The target is V-type ATP synthase subunit F from bacteria.

Target sequence: MKIAVIGPESGIIPFRAIGGDTYAVGEKPDEIVREVLGRDYGIVFITEDTINRLEDRKIIMETEINVVPIPGVGGETGFGRERIRELIKRAVGVDLGGEK

Starting binder: MKLSKRQIKVLVRDVRREMSGYKILYNLLKASGNPAAEKFRKYVKEYMRYVREVLEGLYEENGDEDLEEAIKEIDELLREL

Co-folded model of the target and the binder:
């Protein structure tokens, strides 16, 4: 299984030695994320802050590749509360999506 | 919060996918001797404990066996980490 890790340079350094591919991104990660998801990875890890910077979140929602968010190196506070809330929102569908 | 069976299956599926990914990444970091493994382990344990608390609250209101199974799987992951 091939793995990829996408995040800001500081966030991917710890993962360079694990035998997967690392991809550094900046403030506009969409193009790199889309390119990585076009390759034959079995799983793609993306830092939470990179996901939040995506202009088009559909690229990670509509892929068949297992995309797993991971916390940023320095961002521990509030991660779990926000993440599980997002999973519940997705499970409820339009009931939480609203018209806003 | 009350959820339909379909909504619970989607939630549990998503939680399971995250758990699987975290196990894979942690084991790779640990096997390589990577010093980030311990920091990542602490993040995952803290997140999974909170997820467990949330799912337990949902189980109390919904009684669904998929939630019960997911809670057991979280406990197994926490013991493995």
């Amino acid at each position: 299984m091939k793995i990829a890790v996408i995040g800001p340079e500081s966030g991917i350094i710890p993962f360079r030695a694990i035998g997967g591919d690392t991809y550094a991104v900046g403030e506009k990660p969409d193009e790199i994320v889309r390119e990585v998801l076009g390759r034959d990875y079995g799983i793609v890890f993306i830092t939470e802050d990179t996901i939040n910077r995506l202009e088009d979140r559909k690229i990670i929602m509509e892929t068949e590749i297992n995309v797993v968010p991971i916390p940023g190196v320095g961002g521990e506070t509030g991660f779990g509360r926000e993440r599980i809330r997002e999973l519940i929102k997705r499970a409820v569908g339009v009931d939480l999506g609203g018209e806003k | 919060m009350k959820l339909s069976k379909r909504q619970i299956k989607v939630l549990v599926r998503d939680v399971r996918r995250e758990m699987s990914g975290y196990k894979i990444l942690y084991n790779l970091l640990k096997a390589s001797g990577n010093p980030a493994a311990e920091k990542f382990r602490k993040y995952v344990k803290e997140y999974m404990r909170y997820v467990r608390e949330v799912l337990e609250g949902l189980y109390e209101e919904n009684g669904d066996e998929d939630l019960e199974e997911a809670i057991k799987e979280i406990d197994e992951l926490l013991r493995e980490l």

All structures and binding effects here come from computer modelling, not from measurement.

Q: What happens when the binder's second helix takes two changes, Tyr43 to Phe and Glu46 to Asp?

A: Computed binding stays about level, so the starting design remains the incumbent. Without its hydroxyl, the ring still rests on target Pro71 but trades target Glu76 for Phe79. Position 46 has no lasting contact either way.

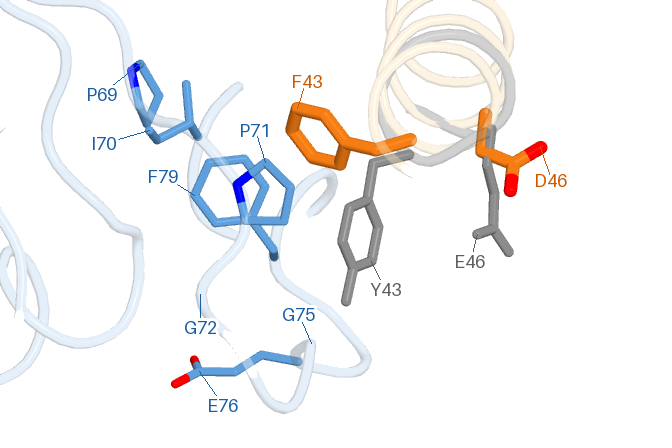
Tyr43 to Phe and Glu46 to Asp near target Pro71, Glu76 and Phe79, with old side chains gray, new ones orange and target residues blue. Dashes in these pictures mark polar contacts in a single prediction; some don't hold up in repeat predictions, and the text doesn't count them.

Q: And if Tyr43 to Phe is paired with Ala36 to Glu, in the same helix?

A: Predicted binding hardly moves, and neither change is kept. Glu36 lies against target Pro14 as alanine did, and its charge finds no partner. Phe43 holds target Pro71 but leaves Glu76.

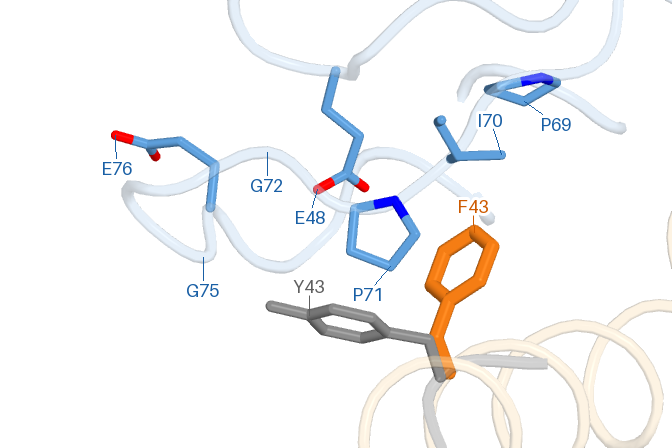
Tyr43 to Phe beside target Pro71 and Glu76.

Q: What comes of Gly21 to Leu in the first helix, with Val51 to Ile in the second?

A: Computed binding goes down. Gly21 only grazes target Ile43, Phe45 and Val68, whereas leucine presses on Ile43 and Val68. Ile51 meets target Ile84 as valine did. Both changes add bulk, so crowding is a possible cause.

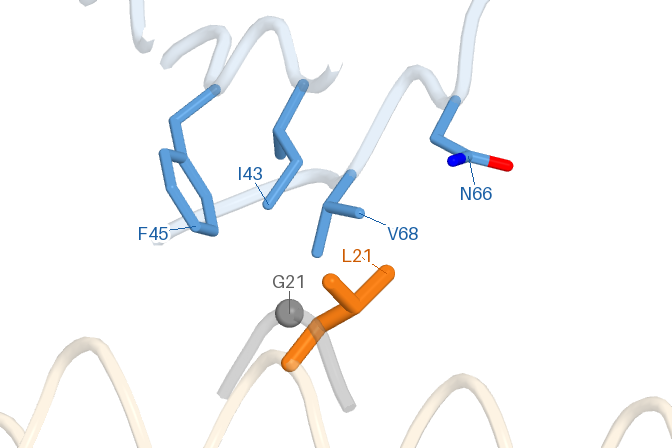
Gly21 to Leu facing target Ile43, Phe45 and Val68.

Q: How does the binder fare with Glu18 to Arg in the first helix and Asn34 to Arg in the loop after it?

A: It is predicted to bind far more weakly. Glu18 loses its salt bridge to target Arg83, and the arginine pairs with target Glu48 instead. Arg34 lies on target Ala17 and Ile18, giving up a hydrogen bond to the backbone of Pro14. The new contacts apparently cannot replace the old.

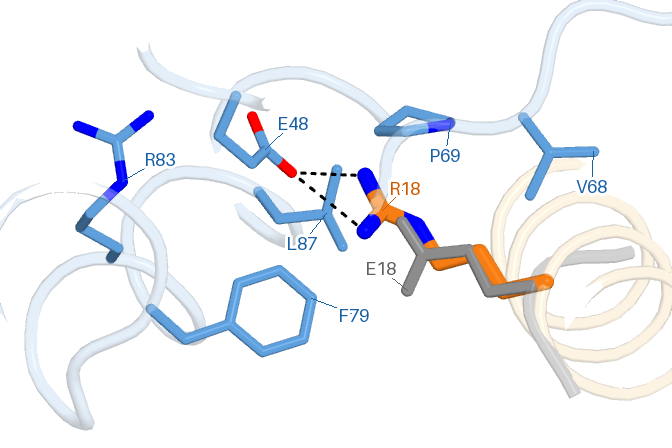
Glu18 to Arg among target Glu48, Pro69, Arg83 and Leu87.

Q: What about Glu18 to Leu with Leu25 to Pro, both in the first helix?

A: The pair is expected to hurt binding. Leu18 touches target Val68 but cannot form the bridge to Arg83. Leu25 spans target Phe15, Phe45 and Ile70, while proline reaches only Phe45 and may also distort the helix.

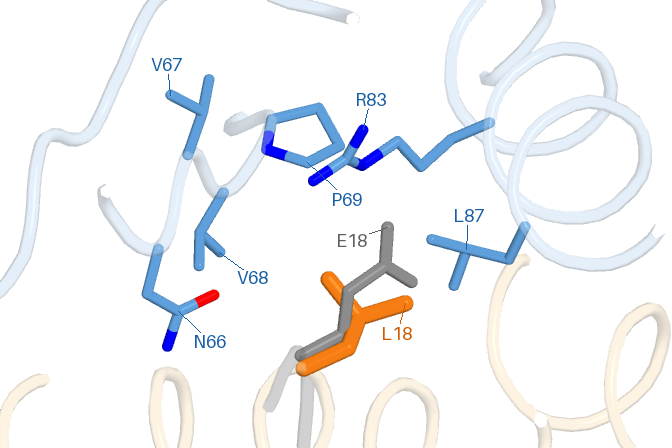
Glu18 to Leu near target Val68 and Arg83.

Q: What do Tyr43 to Leu and Val54 to Pro do in the second helix?

A: They leave computed binding roughly unchanged, and the incumbent stays. Leu43 keeps target Pro71, suggesting that this contact needs no aromatic ring. Pro54 merely brushes target Ile84, where valine sat firmly, yet the round shows no clear cost.

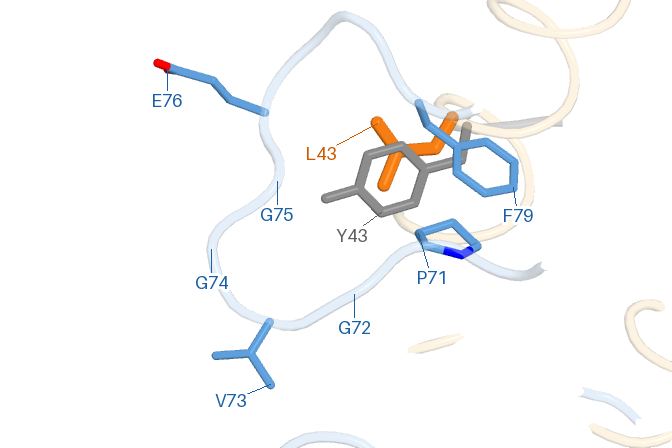
Tyr43 to Leu beside target Pro71 and Glu76.

Q: What follows from Gly21 to Trp and Lys39 to Met, one in each helix?

A: Together they are computed to be unfavorable. Tryptophan covers target Met1, Ile43, Phe45 and Val68, so extra contact is no guarantee of a gain. Met39 loses lysine's hydrogen bond to the backbone of target Val73. Either that loss or the bulk at 21 could be responsible.

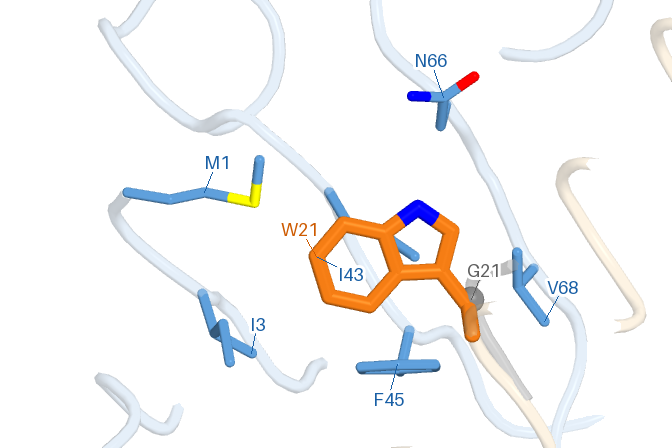
Gly21 to Trp against target Met1, Ile43, Phe45 and Val68.

Q: Suppose Tyr43 to Phe and Glu46 to Asp return, joined by Val44 to Ala?

A: Computed binding goes up, and this design becomes the incumbent. Phe43 again sits on target Pro71 and Phe79. The other two changes were neutral together in the first round, so Ala44 appears to make the difference. Contacts do not explain why, since position 44 makes no steady contact with the target. Alanine may suit the helix better than branched valine.

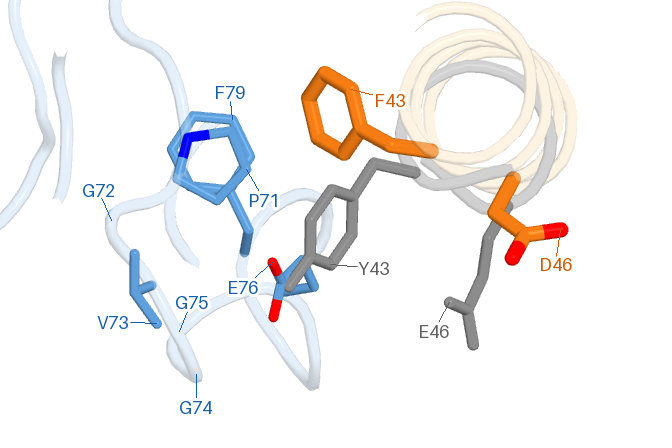
Tyr43 to Phe and Glu46 to Asp near target Pro71, Glu76 and Phe79.

Q: Early in the first helix, what is the effect of Gln7 to Arg and Val10 to Asn?

A: They are expected to reduce affinity. Arg7 keeps glutamine's hydrogen bond to the backbone of target Val92 but loses the one to Asp95. Val10 rests on target Ala91 and Val94, a nonpolar surface that the polar asparagine leaves.

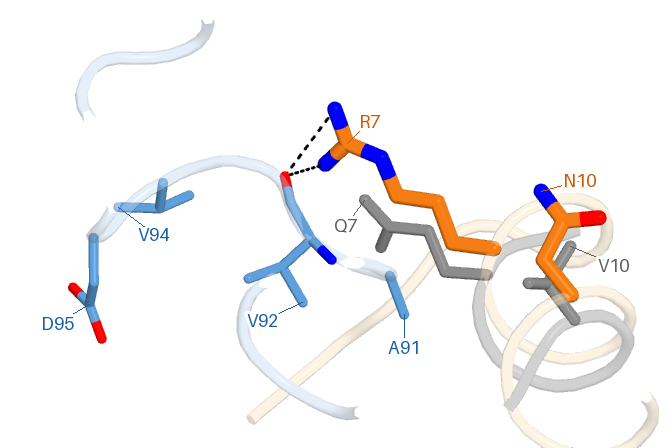
Gln7 to Arg and Val10 to Asn by target Ala91, Val92, Val94 and Asp95.

Q: How about Ser32 to Arg in the first helix and Val51 to Ala in the second?

A: This binder is predicted to bind more tightly and takes over as incumbent. Arg32 keeps serine's contact with target Ile18 and adds a hydrogen bond to the backbone of Ala17. Ala51 still touches target Ile84, and the binder's Tyr47 now reaches it too, perhaps because there is more room. Either change could be behind the gain.

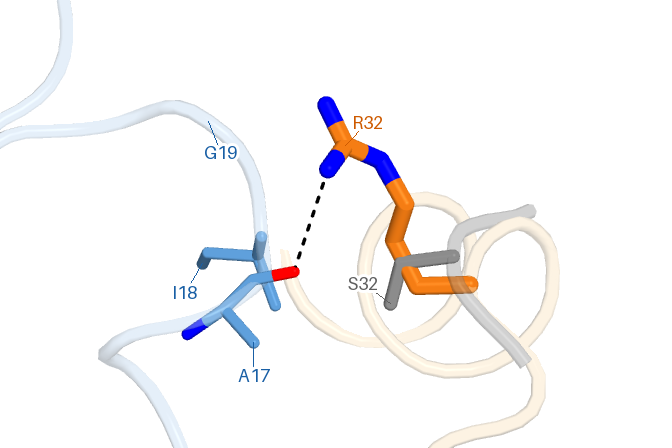
Ser32 to Arg beside target Ala17, Ile18 and Gly19.

Q: Where do Leu25 to Met and Tyr47 to Leu, one in each helix, lead?

A: Computed binding falls sharply. Met25 retains target Phe15 and Phe45 and adds Ile18, but Leu47 loses the contact that tyrosine's broad ring makes with target Arg83. The binder's Lys39 also loses the salt bridge it makes to target Glu76 in the incumbent, so the disturbance seems to spread.

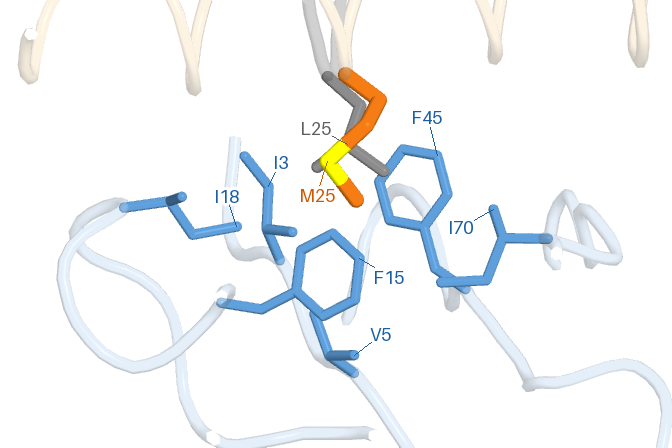
Leu25 to Met among target Phe15, Ile18 and Phe45.

Q: What if the first helix takes Glu18 to Asp, Tyr22 to Met and Leu28 to Lys?

A: Predicted affinity drops. The shorter Asp18 preserves the bridge to target Arg83 but no longer reaches Leu87. Met22 shifts from target Val68 and Ile70 to Phe45 and lacks tyrosine's hydrogen bond to the backbone of Pro69. Lys28 keeps leucine's contacts but brings a charge next to the target's nonpolar Ile3 and Ile18.

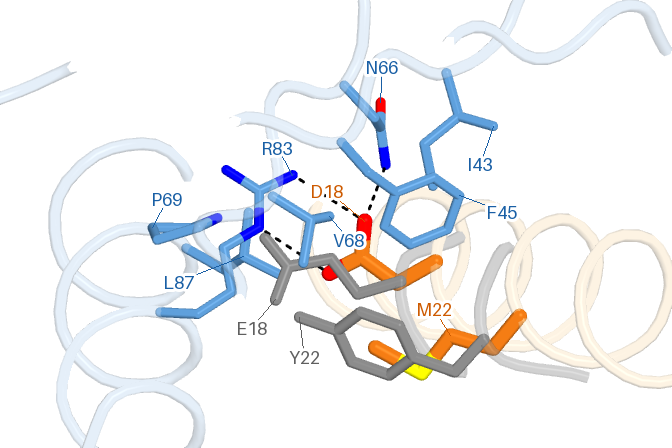
Glu18 to Asp and Tyr22 to Met near target Phe45, Val68, Pro69 and Arg83.

Q: How do Leu25 to Ile and Lys39 to His turn out?

A: The model predicts weaker binding. Ile25 meets target Phe15 and Phe45 as leucine did, although the binder's Leu29 slips off Phe15. Histidine, shorter and mostly uncharged, loses the salt bridge to target Glu76, a plausible part of the cost.

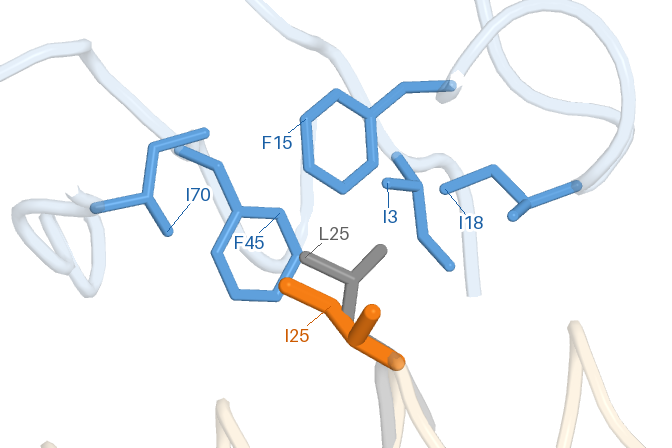
Leu25 to Ile facing target Phe15 and Phe45.

Q: What results from Asn34 to Thr in the loop and Val54 to Thr in the second helix?

A: The pair is expected to enhance affinity, giving a new incumbent. Thr54, similar in shape to valine, touches target Ile88 as well as Ile84. Thr34 gives up the hydrogen bond to the backbone of target Pro14 and only skims Ala17, so that bond seems dispensable. Neither change is tested alone.

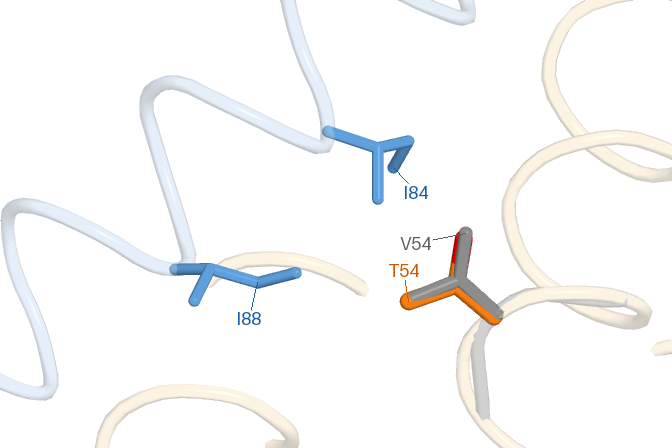
Val54 to Thr against target Ile84 and Ile88.

Q: And Glu18 to Lys with Leu29 to Ala, both in the first helix?

A: They are computed to be strongly unfavorable. Lys18 hydrogen-bonds to the backbone of target Val67, but it forfeits the bridge to Arg83 and puts a positive charge near Arg90. Ala29 is too short to cover target Phe15 and Ile18 as leucine does.

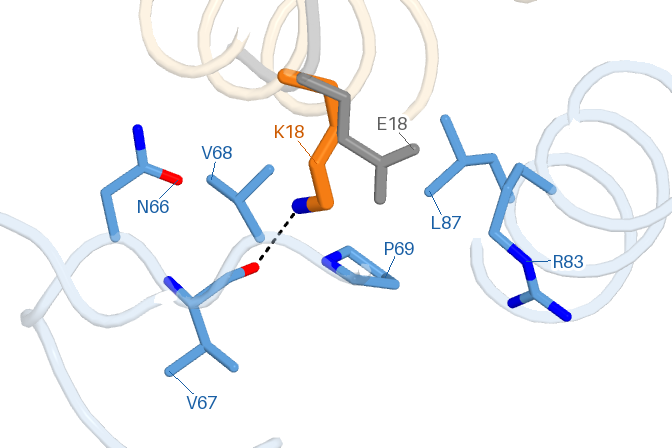
Glu18 to Lys near target Val67, Val68, Arg83 and Leu87.

Q: What do Arg6 to Gln, Val10 to Ala and Tyr22 to Phe do in that helix?

A: Computed binding goes down steeply. Gln6 and Ala10 both retreat from target Val94. Phe22 stays on target Val68 but leaves Ile70 and, lacking a hydroxyl, cannot hydrogen-bond to the backbone of Pro69. These modest trims probably add up.

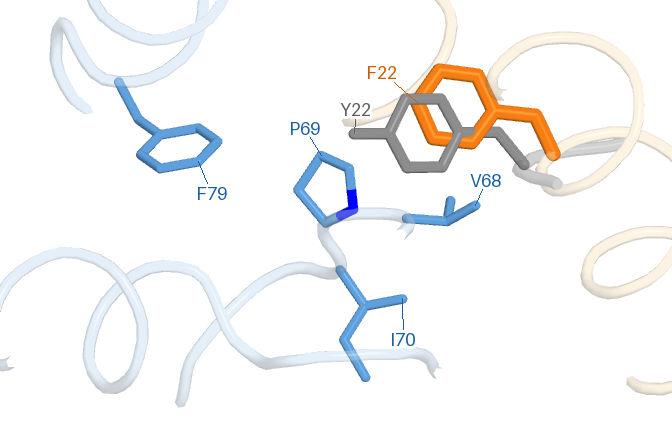
Tyr22 to Phe beside target Val68, Pro69 and Ile70.

Q: Which design is best overall?

A: It is the incumbent carrying Arg32, Thr34, Phe43, Ala44, Asp46, Ala51 and Thr54. It is predicted to bind far more tightly than the start, and the model is confident in its interface.

Its sequence: MKLSKRQIKVLVRDVRREMSGYKILYNLLKARGTPAAEKFRKFAKDYMRYARETLEGLYEENGDEDLEEAIKEIDELLREL

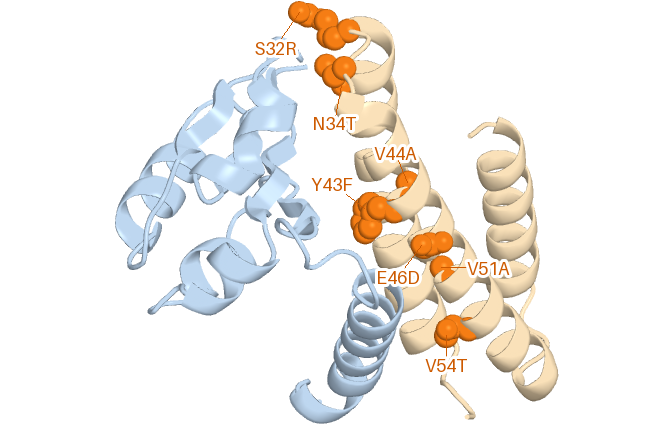
The final complex, with the target pale blue, the binder pale orange and side chains that differ from the start as orange spheres.

Q: What does this target want from a binder?

A: The predictions favor nonpolar cover anchored by well-placed polar groups, though changes come in groups and single positions are judged by inference. On the binder's first helix, Val10 and Leu11 cover the target's helix from Leu87 to Val94, while Leu25, Leu28 and Leu29 share the patch of target Phe15, Ile18 and Phe45. On the second, Phe43 sits on target Pro71 and Phe79, Tyr47 lies along target Arg83, and small residues at 51 and 54 suit target Ile84. Alanine is favored at 44.

The preferred polar anchors are Gln7 to target Asp95, Glu18 to target Arg83, Lys39 to target Glu76, and Tyr22 and Arg32 to the target's backbone. The predictions argue against a positive charge at 18, bulk at 21, replacing Tyr22 or Leu25, and shrinking the side chains at 10, 29 or 47.